Designing a minibinder against an HTH gntR-type domain-containing protein

Target sequence: MTQPPRIQIDLGSATPVNRQIVDQLRTRLVEGTLAPGAVLPSVRRLAVDLGVHFNTVADAYRTLANEGWLDVAQGRSVRVVERAVPAAGPEARDLFRQRLRQLVAEARAAGMSPAILSRELAALAERMKS

Starting binder: MSLREQFYRMSDDEALRFFEELHRRTGDDDLVDAVVDRYAFRGAGYSDENNEALDRVLRRYLADFLRQ

Predicted structure:
């Protein structure tokens, strides 16, 4: 039941290892492959499996817990938060739309063509369907 | 200061040495995993039963470790 997430650490990357762990886990959380209530490996087990210091994993798990994804409390295994994320209210959707427009504008100003930007957004939207 | 408080105040390097000693003495991966998690997430709320269980482990293994 407690299967480790498939994480691949690149020691040659400029990205710190704890960030690599956070990013890969967050992707699976967003995509739903780590479902609500799923049990994650203990800090020690993941650290052994990845060949990293336990505090690197602990930091990654705390980051995701602070973001509201993981429940690390109550003497139980680390788990994906079980309750359904509440439906976004109008204010949250408006803020998201505003930030998205700002991001799109920044990408356009940096030279990203409308065609490339459209394809990137579509690809992201397609990944959300899984 | 209680053993649990001393445990929480350990530096990460000292804690790692304790985890290795605990593993060596018990051979019990589930126990070591639980103790590492308790250290890693020491700010979380824990039941009295969970705290008592941790305290038993600390009395058996941490007291000796600290007396070295």
């Amino acid at each position: 039941m407690t299967q480790p997430p498939r994480i691949q650490i690149d020691l040659g990357s400029a990205t710190p290892v704890n960030r690599q762990i956070v990013d890969q886990l967050r992707t699976r959380l967003v995509e739903g492959t780590l479902a609500p209530g799923a049990v994650l490996p203990s800090v020690r087990r993941l650290a052994v499996d990845l060949g990293v210091h336990f505090n690197t994993v602990a930091d990654a798990y705390r980051t995701l817990a602070n973001e509201g994804w993981l429940d690390v409390a109550q003497g139980r295994s680390v788990r994906v938060v079980e309750r359904a994320v509440p439906a976004a209210g109008p204010e949250a959707r408006d803020l998201f739309r505003q930030r998205l427009r700002q991001l799109v504008a920044e990408a356009r100003a940096a030279g990203m063509s409308p065609a490339i930007l459209s394809r990137e957004l579509a690809a992201l939207a397609e990944r959300m369907k899984s | 200061m209680s053993l649990r408080e001393q445990f929480y105040r350990m530096s990460d390097d000292e804690a790692l040495r304790f985890f290795e000693e605990l593993h060596r003495r018990t051979g019990d991966d589930d126990l070591v995993d639980a103790v590492v998690d308790r250290y890693a997430f020491r700010g979380a709320g824990y039941s009295d039963e969970n705290n008592e269980a941790l305290d038993r482990v600390l009395r058996r293994y941490l007291a000796d470790f600290l007396r070295q």

All structures and binding outcomes here are computed, not measured.

1. Problem: Is F19->R + V32->Y expected to increase affinity over the starting binder, the first baseline? Solution: No; a large decrease is expected. F19, in binder helix 2, rests against target F54, and V32, in helix 3, against target R44. The variant cannot be placed reliably. A charge replacing a hydrophobic contact, extra bulk, or both may be responsible.

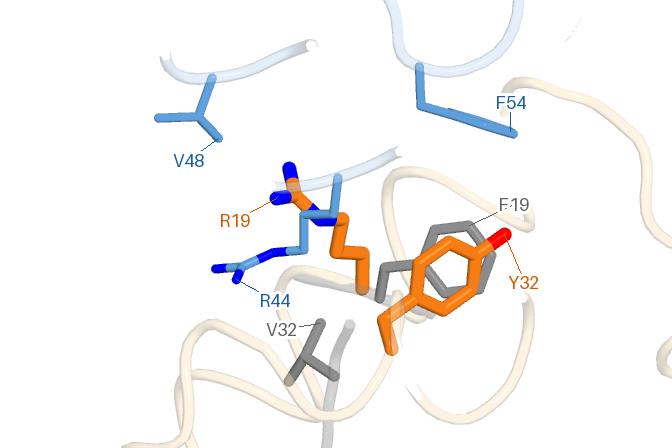
F19->R + V32->Y on the baseline pose, with old side chains gray, new ones orange, and target R44, V48 and F54 blue. Throughout, dashed lines are the polar contacts of just the one model drawn; a bond that most other predictions lack is treated as absent in the text.

2. Problem: Is V32->Y + Y39->I predicted to outperform the baseline in binding? Solution: No; it is predicted to underperform badly, with no dependable binding mode. Binder Y39, in helix 3, also contacts target F54. Isoleucine may cover that ring poorly, while tyrosine at 32 may crowd target R44.

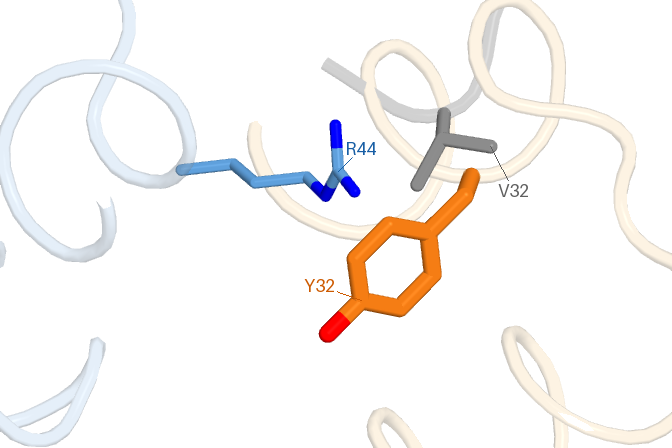
V32->Y beside target R44.

3. Problem: Label F19->L + D33->Y as a predicted gain, loss, or neutral for binding. Solution: A large loss, leaving the pose uncertain. In the baseline, D33 in helix 3 hydrogen-bonds to target S42 and forms a salt bridge with target R44. Tyrosine lacks that charge, and leucine offers target F54 less surface.

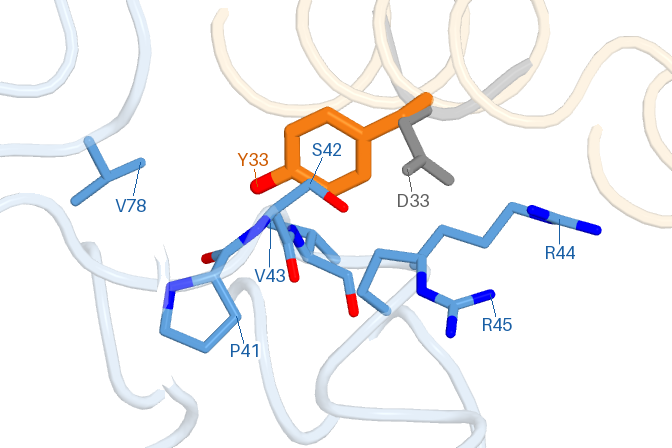
D33->Y on the baseline pose, near target S42, V43, R44 and R45.

4. Problem: Characterise the predicted binding outcome of D12->N + D33->I. Solution: Severely impaired, with no reliable pose. Binder D12, in helix 2, hydrogen-bonds to target N55, as asparagine might too. Isoleucine can make neither polar interaction of D33, so it is the likelier cause, though not tested alone.

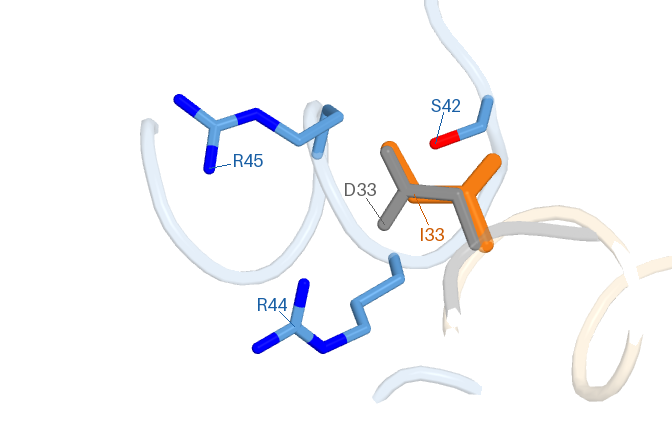
D33->I on the baseline pose, near target S42, R44 and R45.

5. Problem: Classify predicted binding after H23->Y + N50->D as increased, decreased, or unchanged. Solution: Increased, and both mutations join the baseline. Position 23, in helix 2, only grazes target R44 before and after. In helix 4, N50 brushes target G75, and D50 brushes target Q74 as well. These faint contacts do not explain the gain.

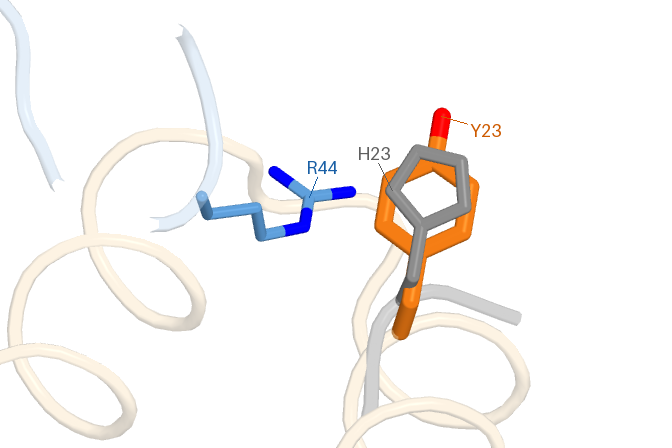
H23->Y beside target R44.

6. Problem: Is Q6->R + Y46->F expected to increase affinity? Solution: No; essentially no change is expected, and neither mutation is kept. Position 6, in helix 1, has no lasting target contact either way. In the binder loop, F46 packs against target A73 and G75, which Y46 only skims, and binder D50 settles against G75. The closer packing brings no evident net benefit.

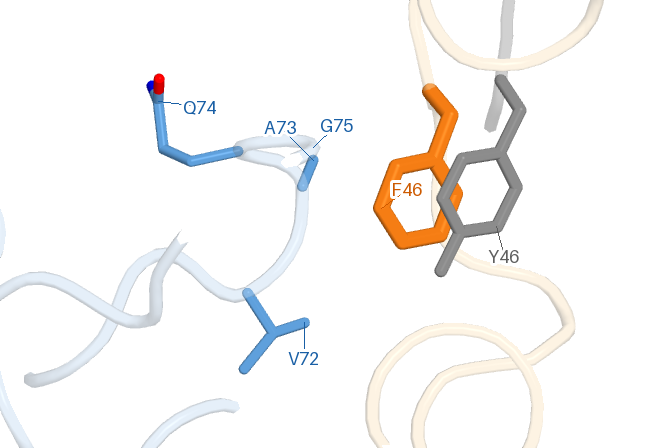
Y46->F with target V72, A73, Q74 and G75.

7. Problem: Is G45->P + R59->E predicted to outperform the baseline? Solution: Yes, and it becomes the new baseline. Unlike the baseline's glycine, loop residue P45 rests on target A73, and binder Y46 gains a hydrogen bond to the target V72 backbone. Position 59, in helix 4, makes no steady contact. Proline may stiffen the loop usefully, but its contribution is not isolated.

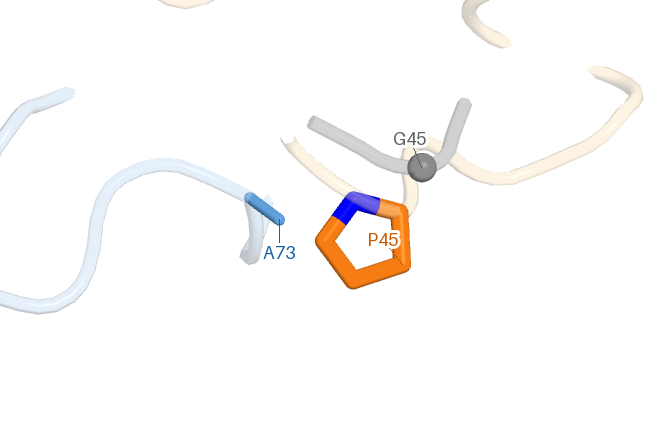
G45->P beside target A73.

8. Problem: Label A40->T + D50->G as a predicted gain, loss, or neutral. Solution: Loss. In helix 3, T40 keeps alanine's contact with target A58 and backbone hydrogen bond to target R62. It also reaches target V43, which binder F41 loses, suggesting competition for space. G50 gives up light contacts, and binder Y46 shifts from target V72 and A73 to Q74.

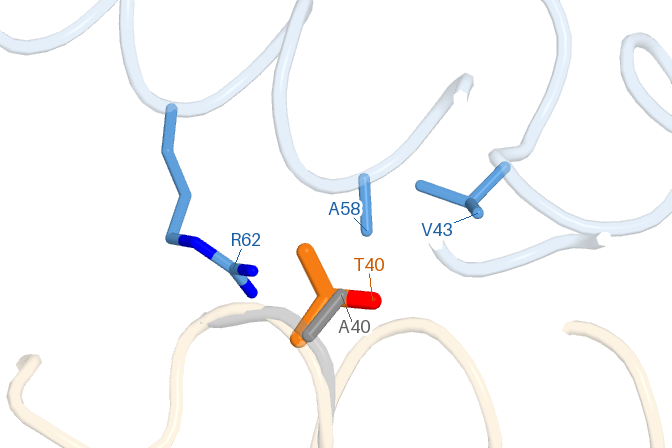
A40->T with target V43, A58 and R62.

9. Problem: Characterise the modelled binding outcome of D50->S + A53->M. Solution: Impaired. S50 brushes only target G75, where D50 also brushes target A73. Position 53, likewise in helix 4, never engages the target steadily. Binder Y46 loses its hold on target V72 and A73, so the harm may pass indirectly through the loop.

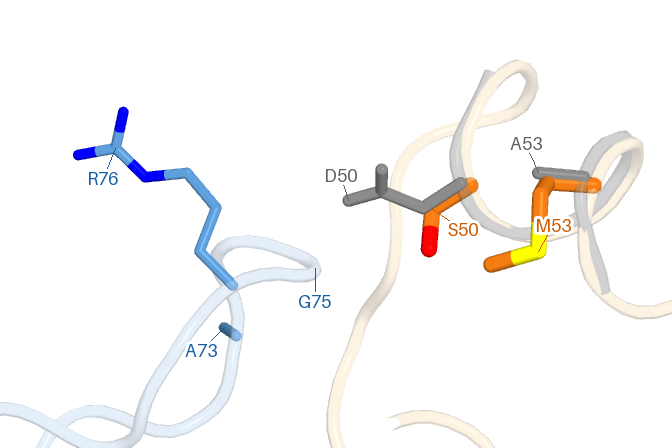
D50->S + A53->M with target A73, G75 and R76.

10. Problem: Classify predicted binding after F41->L + D50->E as increased, decreased, or unchanged. Solution: Sharply decreased, with no trustworthy pose. F41, in binder helix 3, nestles among target V43, Y61, R62, V72 and V78. Leucine may underfill this largely hydrophobic pocket, although lengthening the acid at 50 could also contribute.

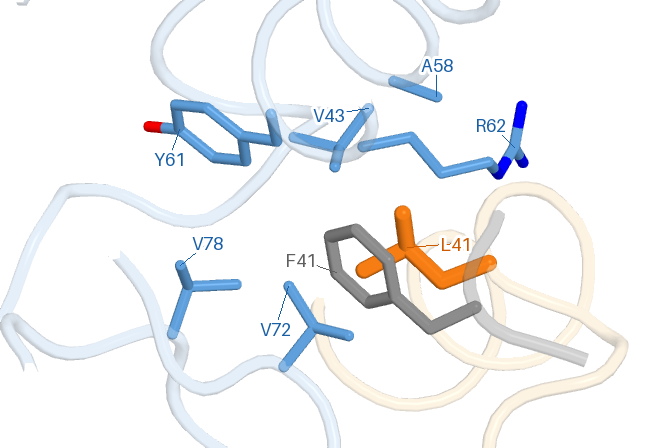
F41->L among target V43, Y61, R62, V72 and V78.

11. Problem: Is F19->L + Y46->R expected to increase affinity? Solution: No; a large decrease is expected, and the binder's placement becomes uncertain. Two binder rings disappear: F19 against target F54, and Y46, which contacts target A73 and hydrogen-bonds to the target V72 backbone. Either loss could matter.

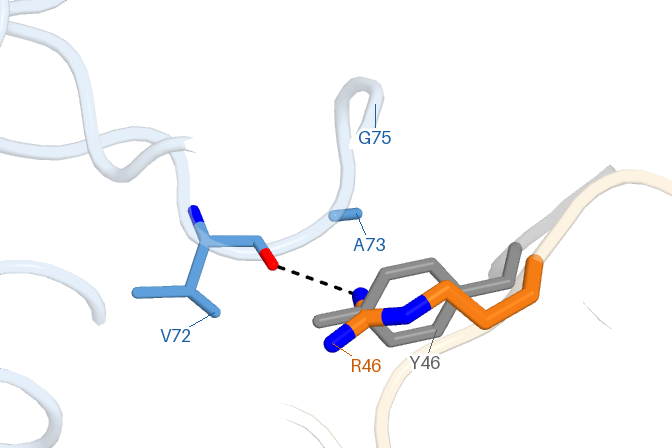
Y46->R with target V72, A73 and G75.

12. Problem: Is D33->E + V36->T predicted to outperform the baseline? Solution: No; it falls far short in the prediction, with no reliable pose. Glutamate keeps the charge but may be too long to fit against target S42 and R44. Threonine puts a hydroxyl where V36, in helix 3, packs against target V43, R44 and F54. Even conservative mutations can be costly.

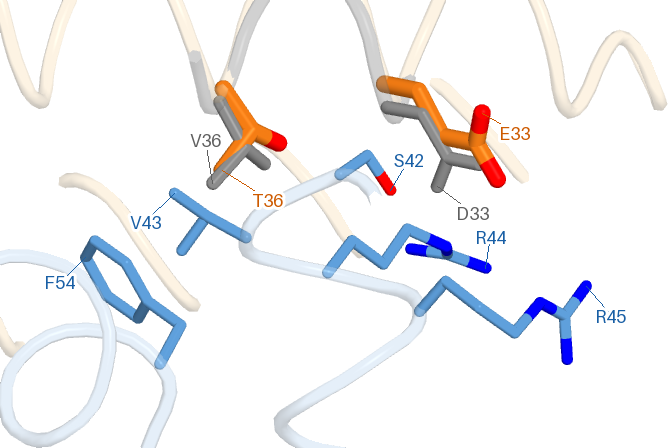
D33->E + V36->T with target S42, V43, R44 and F54.

13. Problem: Label A44->V + D50->K as a predicted gain, loss, or neutral. Solution: A large loss. In the binder loop, V44 presses on target V72 and A73, which alanine only grazes, while binder Y46 leaves them for target Q74. K50 remains peripheral. Valine may displace the tyrosine, or the charge reversal may unsettle the loop.

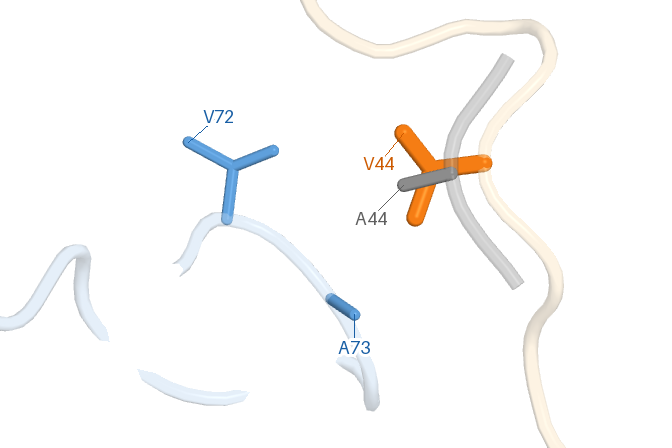
A44->V beside target V72 and A73.

14. Problem: Characterise the computed binding outcome of F19->Y + A44->F. Solution: Severely impaired, without a dependable pose. Tyrosine adds a polar group to the ring contacting target F54, and phenylalanine adds considerable bulk near target V72 and A73. Either may fit poorly.

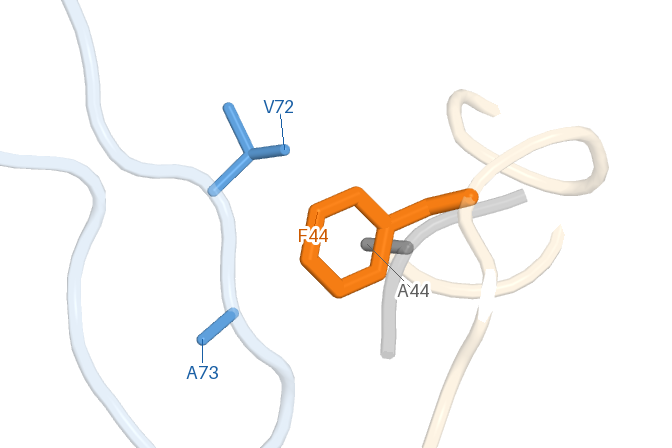
A44->F beside target V72 and A73.

15. Problem: Classify predicted binding after F19->M + D50->A as increased, decreased, or unchanged. Solution: Greatly decreased. M19 still contacts target F54, and A50 loses only glancing contacts with target A73 and G75. These changes hardly explain so large a drop, though every variant replacing binder F19 or D50 has fared worse.

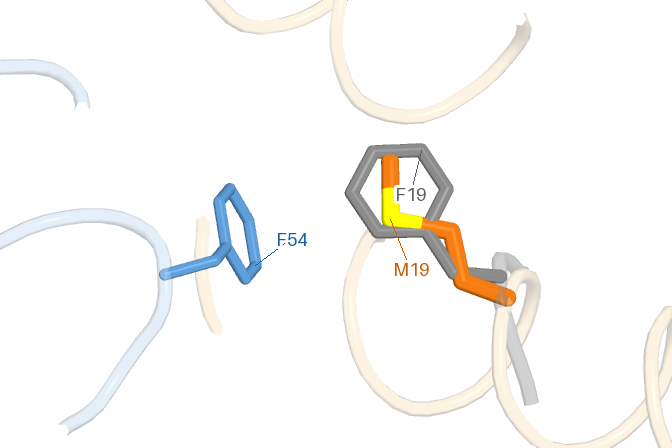
F19->M beside target F54.

16. Problem: Is D37->R + Y46->F expected to increase affinity? Solution: Yes, an increase is expected, and both mutations are kept. In helix 3, D37 contacts target S42 and hydrogen-bonds to the target V43 backbone. The longer R37 instead bonds to the backbone of target V72 and G75 and lies against target R76 and S77. F46 retains target A73 but loses the bond to V72, and binder V36 leaves target F54. Since Y46->F appears in the neutral variant 6, arginine, a good hydrogen-bond donor to carbonyls, is the likelier contributor, though not isolated.

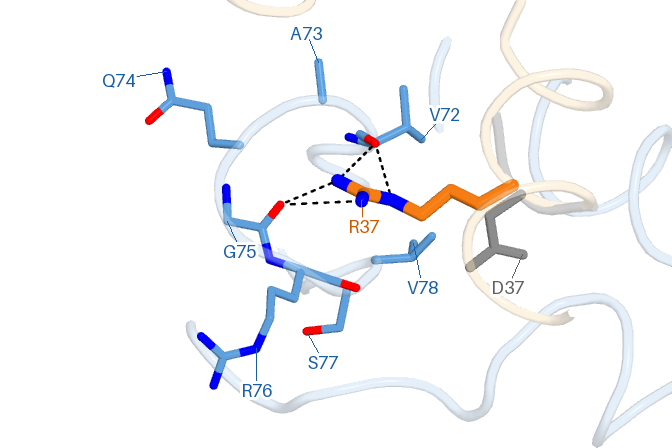
D37->R with target residues V72 through V78.

17. Problem: Is R37->E + F46->M predicted to outperform the baseline? Solution: No; it is predicted to underperform by far. E37 returns to target S42 and V43, giving up arginine's bonds to the target loop. M46 only skims target G75 instead of resting on target A73. Added packing by binder V36 and A44 apparently cannot compensate.

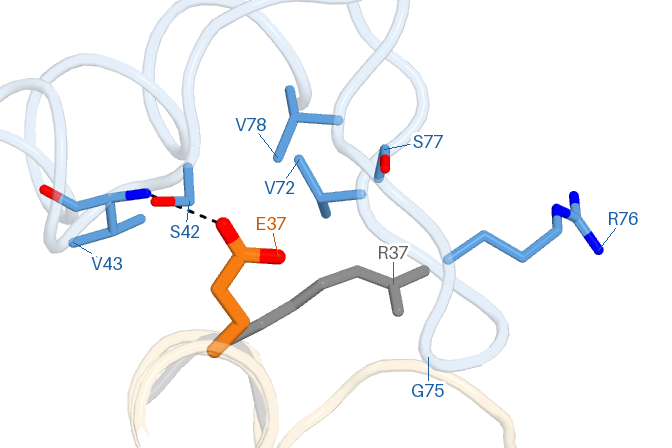
R37->E with target S42, V43, V72, G75, R76 and S77.

18. Problem: Label Y23->W + V32->Y as a predicted gain, loss, or neutral. Solution: A large loss. W23 still grazes target R44 and Y32 still packs against it, but binder V36 loses that contact. Crowding by tyrosine would fit variants 1 and 2 as well, although V32->Y never appears alone.

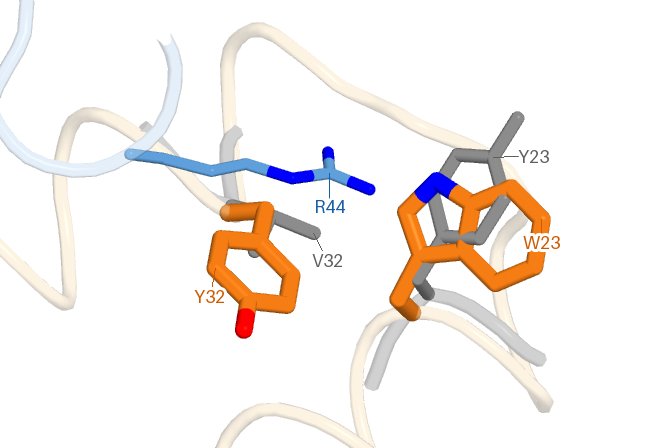
Y23->W + V32->Y beside target R44.

The best design is variant 16, predicted to bind far better than the start. It carries H23->Y + D37->R + G45->P + Y46->F + N50->D + R59->E.

Final binder: MSLREQFYRMSDDEALRFFEELYRRTGDDDLVDAVVRRYAFRGAPFSDEDNEALDRVLERYLADFLRQ

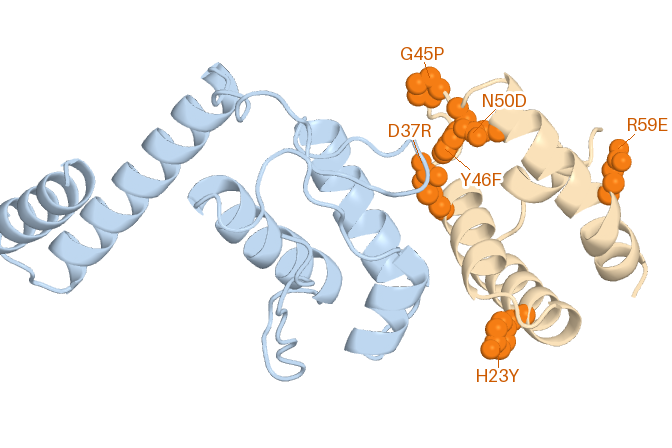
The final complex, with the target pale blue, the binder pale orange, and side chains differing from the start as orange spheres.

The predictions favor an aromatic binder face: F41 in the pocket of target V43, Y61, R62, V72 and V78, and F19 and Y39, joined by L16, around target F54. Target R44 suits the binder's short acids D29 and D33 and compact hydrophobes V32 and V36, while binder D12 hydrogen-bonds to target N55. Along the target loop from V72 to S77, they favor a long hydrogen-bond donor at binder position 37 and a ring at 46, probably supported by P45 and D50.

Because mutations come in pairs, these individual preferences are inferences. The predictions argue against extra bulk at binder positions 32, 40 and 44, polarity at 36, and replacing F19, D33, Y39, F41 or D50, even with similar side chains.